The target was a lipoyl-binding domain-containing protein from Pseudomonadota.

Target sequence: MERLAWREPLADGTAALTKEELMDLEITVPDLGEESPEATFVGWLKSVGEPVRAGEAIAEVMTQKVNLEVASPADGVLHAQLVEPEQTVAPGAVIGTVRTP

Starting binder sequence: DIEREFEEEVEEIIEEFKREIEEGGDKREAKRELRIRMFRLMERVREKFREEGISDERIFNILLKQLRRVRRVLREFA

Structure prediction before any mutation:
């Protein structure tokens, strides 16, 4: 992949996407169902810097009724972990990022 | 006692983790293995406790207690 220069600000409304914006995708907590407005973050299955594939389970959350896997949104590298075990998370909450190649 | 059996299995997982570290194993890999074993155990325990008639609320608290225990261990070996 050819590198893009980071030289265009967003001053005129043209999307001059930074390398980080193009490469970092948010990992979000999935829909937990009607009974569970929140979940407890159980833990990460991958470490920062580790390769991941789209759909691969990379973290787990639990509710009173079920344990749920959180899948990577894309192929890439786990870039950031924003939550720790025991933290409460809601559907759609950003728990980390995947950096795409 | 089903709860005691769960606690003993968690202890075994923790002791294997500690032994791996003491034998010079890779910390990153040891932590991943511990988490995978814990995730699998917690899934089995939820199913088994339900079969024994334990309420979902109580099952959750039992699981959370052991999650806290494992988190403390992992912090110690950070």
């Amino acid at each position: 992949m050819e590198r893009l220069a980071w030289r265009e600000p967003l001053a005129d409304g043209t999307a001059a996407l930074t390398k980080e914006e193009l490469m970092d995708l948010e990992i979000t907590v999935p829909d937990l169902g009607e009974e569970s407005p929140e979940a407890t973050f159980v833990g990460w299955l991958k470490s920062v810097g580790e390769p991941v594939r789209a759909g691969e389970a990379i973290a787990e959350v639990m509710t009173q009724k079920v344990n749920l896997e959180v899948a990577s949104p894309a192929d890439g590298v786990l870039h950031a972990q924003l939550v720790e075990p025991e933290q409460t998370v809601a559907p759609g909450a950003v728990i980390g990022t995947v950096r795409t190649p | 006692d089903i709860e005691r059996e769960f606690e003993e299995e968690v202890e075994e997982i923790i002791e294997e983790f500690k032994r791996e570290i003491e034998e010079g194993g890779d910390k990153r890999e040891a932590k991943r293995e511990l988490r995978i074993r814990m995730f699998r155990l917690m899934e089995r325990v939820r199913e088994k406790f339900r079969e024994e008639g334990i309420s979902d609320e109580r099952i959750f608290n039992i699981l959370l207690k052991q999650l806290r225990r494992v988190r403390r261990v992992l912090r110690e070996f950070a």

Nothing was measured in the lab: every structure and outcome here was a computed prediction.

## Design 1: Arg71 to His

Arg71, in the binder's third helix, formed salt bridges with target Glu84 and Glu86 and lay against Pro85. The model suggested that histidine here enhanced recognition of the target, and this design became the reference.

The binder shifted, and His71 rested on target Val42, Gly43 and Leu45 and hydrogen-bonded to Glu60. A compact ring may have suited this less polar patch, although contacts elsewhere changed too.

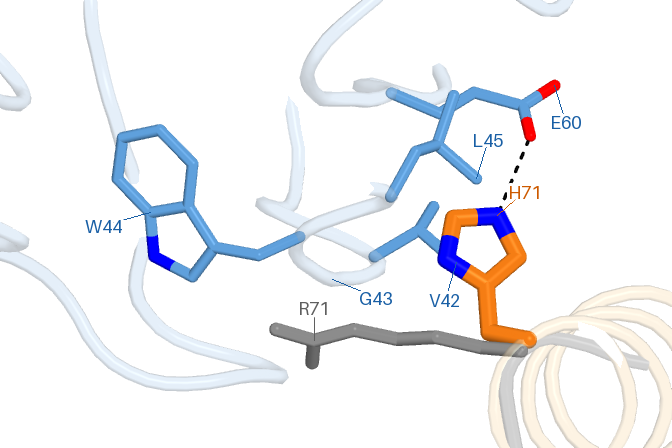
Arg71 to His near target Val42, Gly43, Leu45 and Glu60, with the old binder overlaid on the new pose, the old side chain gray, the new one orange and target residues blue. Here and below, any dashes link polar atoms that lie close in one sampled model; the discussion ignores those that don't recur across predictions.

## Design 2: Ala78 to Asn

Ala78, the binder's last residue, had no lasting contact with the target. The predicted effect of asparagine was to leave binding as it was, and the reference stood.

Asn78 hydrogen-bonded to target Glu50, but a bond at an exposed chain end probably offered little over bonding to water.

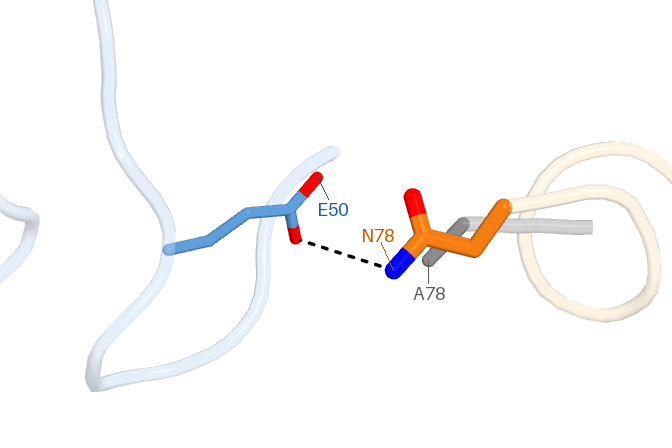
Ala78 to Asn beside target Glu50.

## Design 3: Leu64 to Val

Binder Leu64, in the third helix, nestled against target Thr40, Val42 and Met62. With valine, the design was predicted to bind more poorly than the reference and was set aside.

The binder moved, and Val64 reached only Met62. The shorter side chain probably covered too little of this hydrophobic patch.

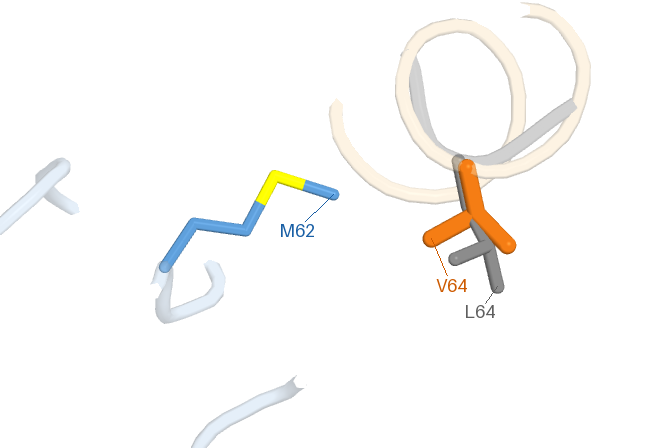
Leu64 to Val near target Met62, with the old binder overlaid on the new pose.

## Design 4: Arg46 to Trp

Binder Arg46, in the second helix, hydrogen-bonded to target Asn67 and the backbone of Gln64 and Lys65, while lying along Lys65 and Val66. Tryptophan was expected to lower affinity sharply and was not kept.

Trp46 touched only Gln64. A rigid ring with one hydrogen-bond donor presumably could not replace arginine, whose flexible chain delivers several.

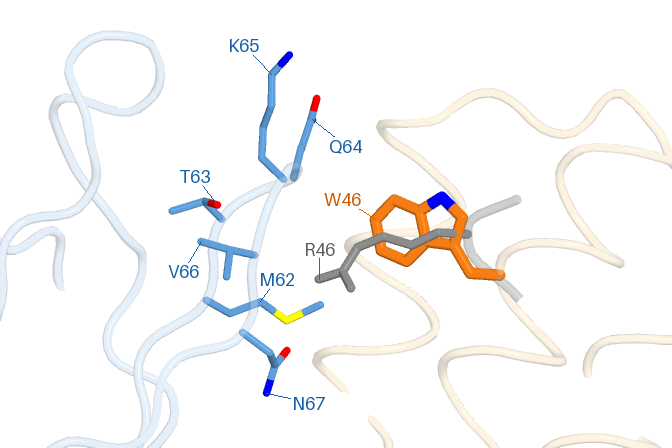
Arg46 to Trp against target residues Met62 through Asn67.

## Design 5: Arg35 to Met

Binder Arg35, in the second helix, leaned on target Leu45 and formed a salt bridge with Glu69. The model suggested that methionine improved recognition, making this the new reference.

Met35 settled on target Val42 as the binder shifted, and binder Arg28 no longer sat near the like charges of target Lys46 and Arg53, although binder Arg32 now neighbored Lys46. Added hydrophobic contact may have outweighed the lost salt bridge.

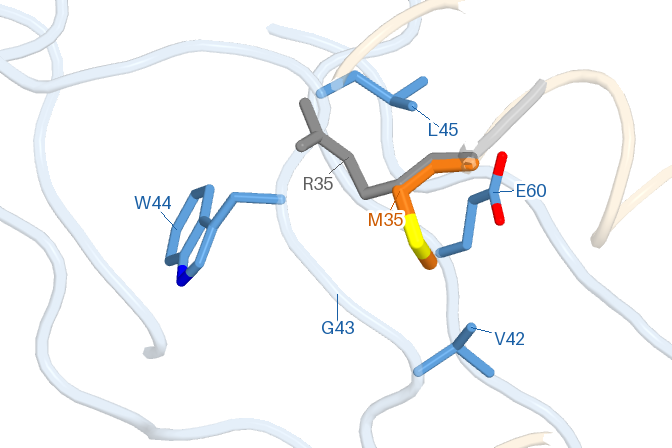
Arg35 to Met near target Val42, Gly43, Leu45 and Glu60, with the old binder overlaid on the new pose.

## Design 6: Arg46 to Phe

In the reference, binder Arg46 hydrogen-bonded to target Asn67 and the backbone of Thr63 and Gln64. The predicted effect of phenylalanine was to weaken binding greatly, so arginine stayed.

The binder could not be placed reliably, leaving no new contacts to interpret. Both aromatic replacements pointed to a need for hydrogen-bond donors at this loop.

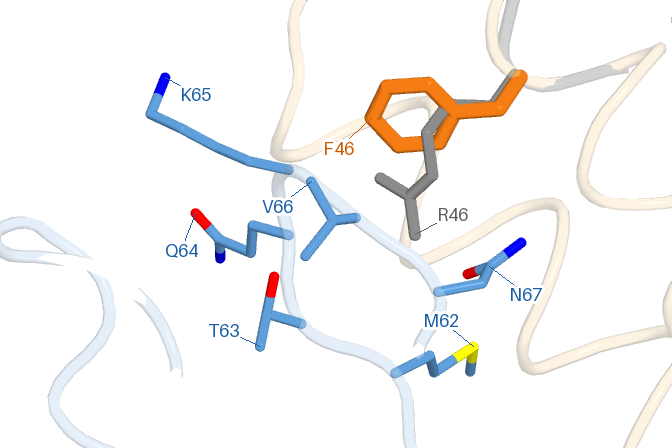
Arg46 to Phe near target Met62 through Asn67, with the variant overlaid on the earlier pose.

## Design 7: Met42 to Gln

Binder Met42, in the second helix, rested on target Val42. The glutamine design was predicted to be a poorer binder than the reference and was dropped.

Gln42 lay against target Asn67 instead, the binder moved, and its Asp56 lost a salt bridge to target Lys65. Glutamine is close to methionine in size, so its polarity was the likelier problem.

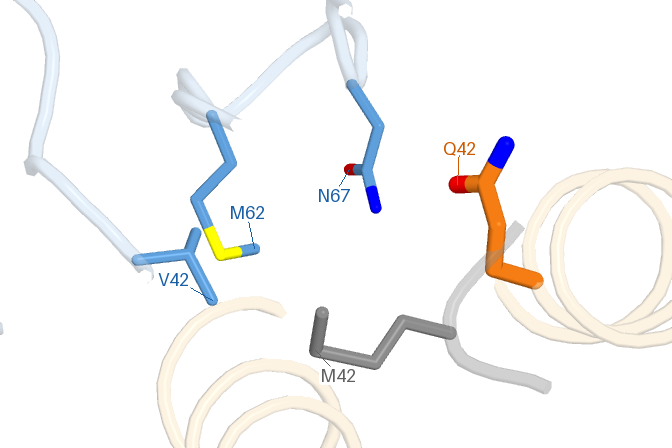
Met42 to Gln with target Val42, Met62 and Asn67.

## Design 8: Phe60 to Glu

Binder Phe60, in the third helix, covered target Thr40, Met62, Thr63 and Gln64. Glutamate was expected to lower affinity severely and was not carried forward.

No trustworthy arrangement of the complex emerged. The mutation probably removed a hydrophobic anchor and left a charge that was costly to bury.

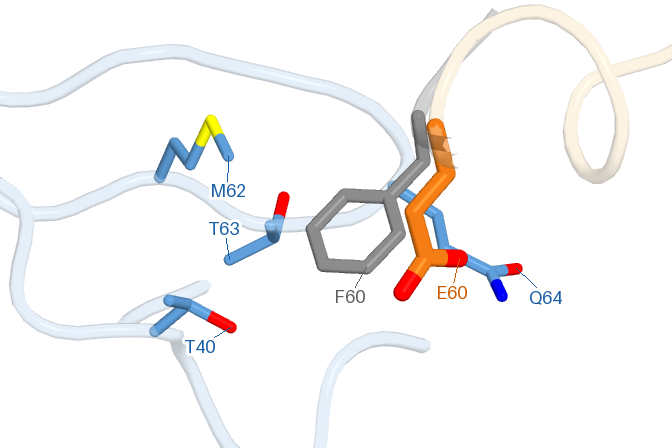
Phe60 to Glu near target Thr40, Met62, Thr63 and Gln64, with the variant overlaid on the earlier pose.

## Design 9: Glu57 to Gln

Binder Glu57, in the third helix, only grazed target Gln64. The model suggested that glutamine did not affect recognition, and the reference was unchanged.

Gln57 made the same glancing contact, so charge seemed to matter little at this edge.

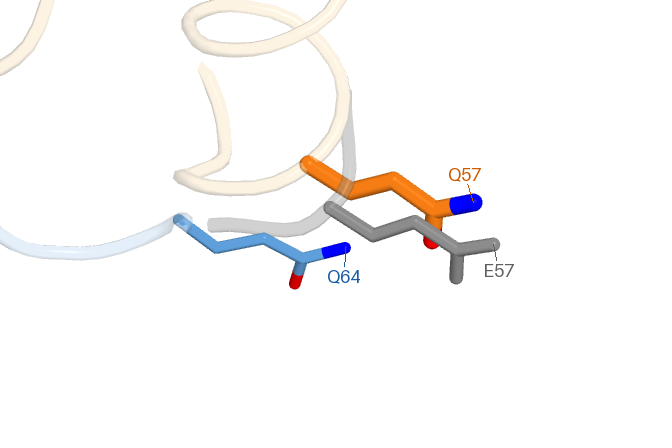
Glu57 to Gln beside target Gln64.

## Design 10: Arg32 to Glu, Met35 to Arg and Phe39 to Tyr

All three mutations lay in the binder's second helix. Arg32 had a salt bridge to target Glu50 and a hydrogen bond to the Leu45 backbone, and sat near Lys46. Met35 touched target Val42, and Phe39 touched target Glu60. Their predicted joint effect was to weaken binding, and none was kept.

Glu32 made no stable contact, Arg35 lay on target Leu45, and Tyr39 hydrogen-bonded to target Glu60 and Glu69. The binder shifted, costing its Arg46 two bonds to the target backbone. Undoing the earlier methionine may have contributed, but no single mutation could be blamed.

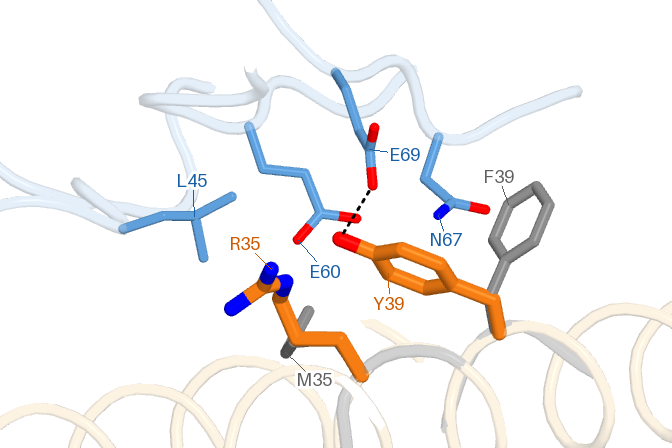
Phe39 to Tyr and Met35 to Arg near target Leu45, Glu60, Asn67 and Glu69, with the old binder overlaid on the new pose.

## Design 11: Phe39 to Val

Binder Phe39 pressed against target Glu60. With valine, the design was predicted to bind better, and it became the reference.

Val39 touched both target Leu45 and Glu60, while binder Met35 gained contact with target Gly43. The smaller side chain may have let the helix fit more snugly against the target's strands.

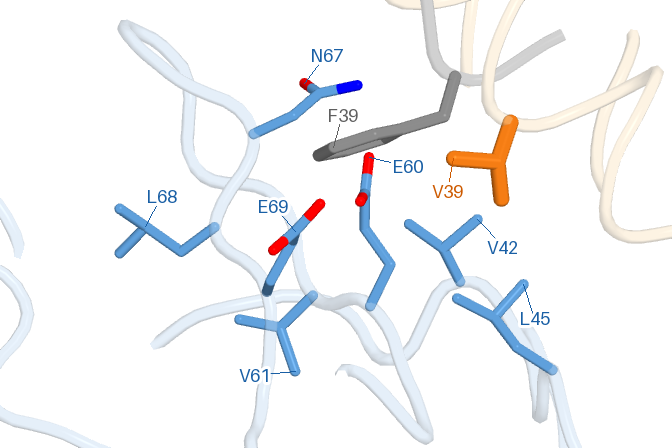
Phe39 to Val among target Val42, Leu45, Glu60, Asn67 and Glu69.

## Design 12: Glu29 to Asp, Glu43 to Gly and Arg50 to Glu

In the binder's second helix, Glu29 had no persistent target contact, Glu43 sat near target Glu60 and Glu69, and Arg50 hydrogen-bonded to the backbone of target Lys65. Together the mutations were expected to raise affinity, and all three entered the reference.

Asp29 stayed clear of the target, Gly43 skimmed target Asn67, and binder Glu50 just brushed target Lys65. Relief of repulsion between binder position 43 and the target's glutamates was a plausible cause, though this design could not separate the three.

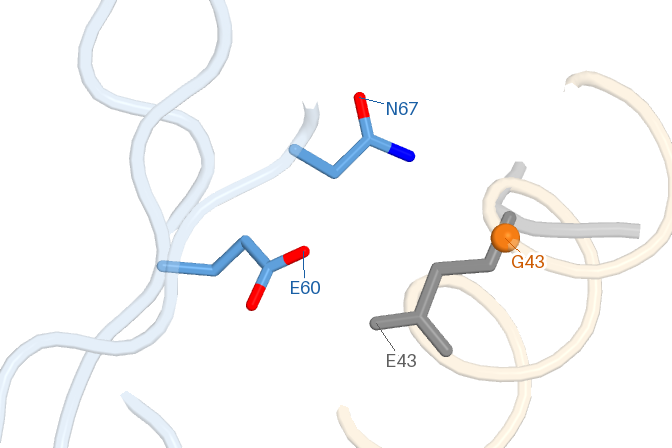
Glu43 to Gly near target Glu60 and Asn67.

## Design 13: Met38 to Phe

Binder Met38, in the second helix, had no regular contact with the target. The model suggested that phenylalanine enhanced recognition, and this design took over as the reference.

Phe38 reached target Val42, joining binder Met35, Met42 and Leu67 around it. The broad ring probably buried more of this hydrophobic surface.

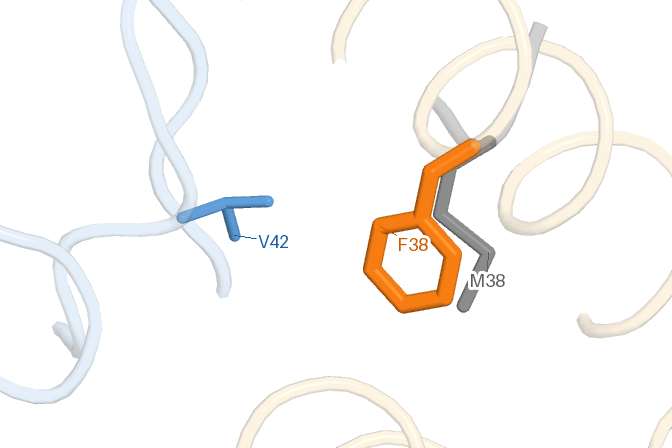
Met38 to Phe beside target Val42.

## Design 14: Glu50 to Arg

Binder Glu50 made only faint contact with target Lys65. The predicted effect of restoring arginine was to leave binding as it was, so glutamate remained.

Arg50 recovered its hydrogen bond to the Lys65 backbone without evident benefit. This suggested that the gain in design 12 came mainly from one or both of the other mutations.

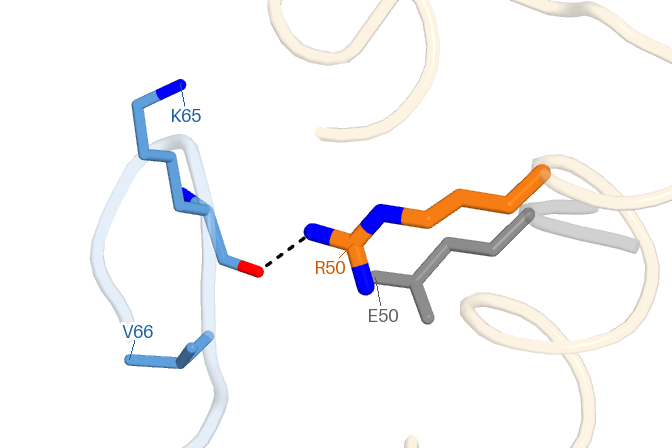
Glu50 to Arg near target Lys65 and Val66.

## Design 15: Ile36 to His

Binder Ile36, in the second helix, lay against target Leu45. The histidine design was predicted to be on par with the reference and was not adopted.

His36 kept that contact and added a hydrogen bond to the Leu45 backbone, perhaps just offsetting the cost of a more polar side chain.

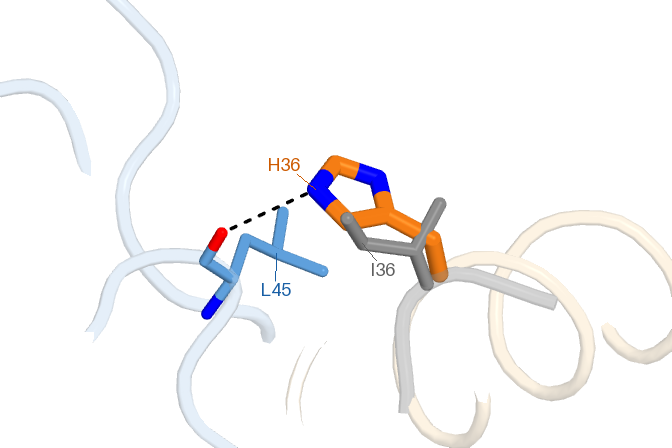
Ile36 to His beside target Leu45.

## Design 16: Arg32 to Lys

Binder Arg32 stretched along target Leu45 and Lys46 and formed a salt bridge with target Glu50. Lysine was expected to leave affinity intact, and the reference stood.

Lys32 preserved all these contacts, so either long, positive side chain appeared to serve.

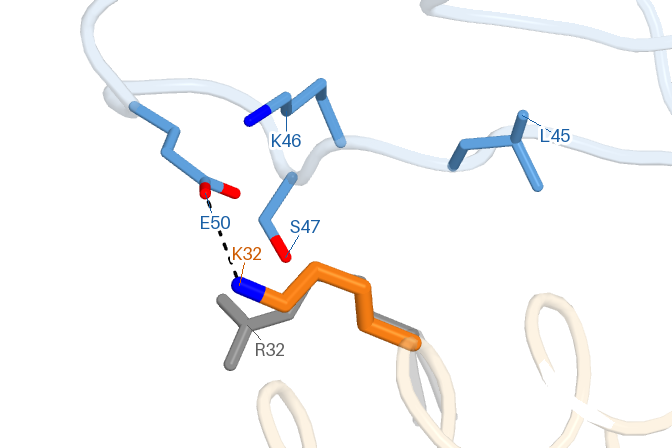
Arg32 to Lys with target Leu45, Lys46, Ser47 and Glu50.

## The final design and what the predictions favored

Design 13 was the best overall, with a confidently modelled interface and far better predicted binding than the start. It carried Glu29 to Asp, Arg35 to Met, Met38 to Phe, Phe39 to Val, Glu43 to Gly, Arg50 to Glu and Arg71 to His.

Final binder sequence: DIEREFEEEVEEIIEEFKREIEEGGDKRDAKRELMIRFVRLMGRVREKFEEEGISDERIFNILLKQLRRVHRVLREFA

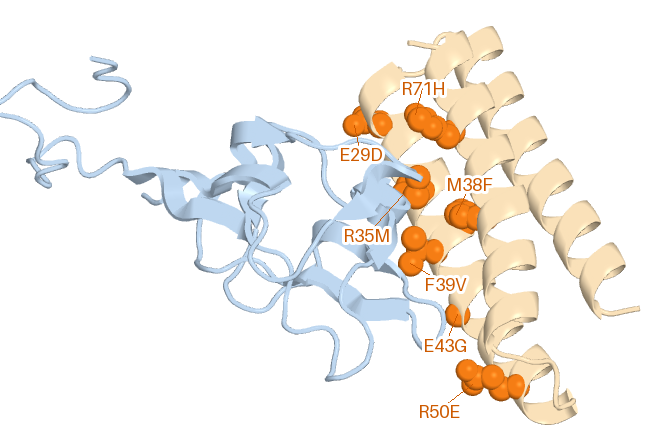
The final complex, with the target pale blue, the binder pale orange and side chains differing from the start as orange spheres.

The predictions favored hydrophobic cover over target Val42 and Met62, supplied by binder Met35, Phe38, Met42, Phe60, Leu63, Leu64 and Leu67. They also favored Arg46, whose donors bonded to target Asn67 and the backbone from Thr63 to Lys65. Valine was preferred to phenylalanine at binder position 39, and histidine to arginine at 71, which ended up beside target Pro85 and Glu86. Either arginine or lysine at 32 paired with target Glu50, while binder positions 36, 50, 57 and 78 tolerated the changes tried.

The predictions argued against aromatic rings at binder position 46, a charge at 60, a polar side chain at 42 and a shorter one at 64. Less certainly, they disfavored an acid at 43, facing target Glu60 and Glu69. Extra hydrogen bonds at the rim brought no predicted gain, so the hydrophobic patch and the Arg46 network were the features most worth protecting.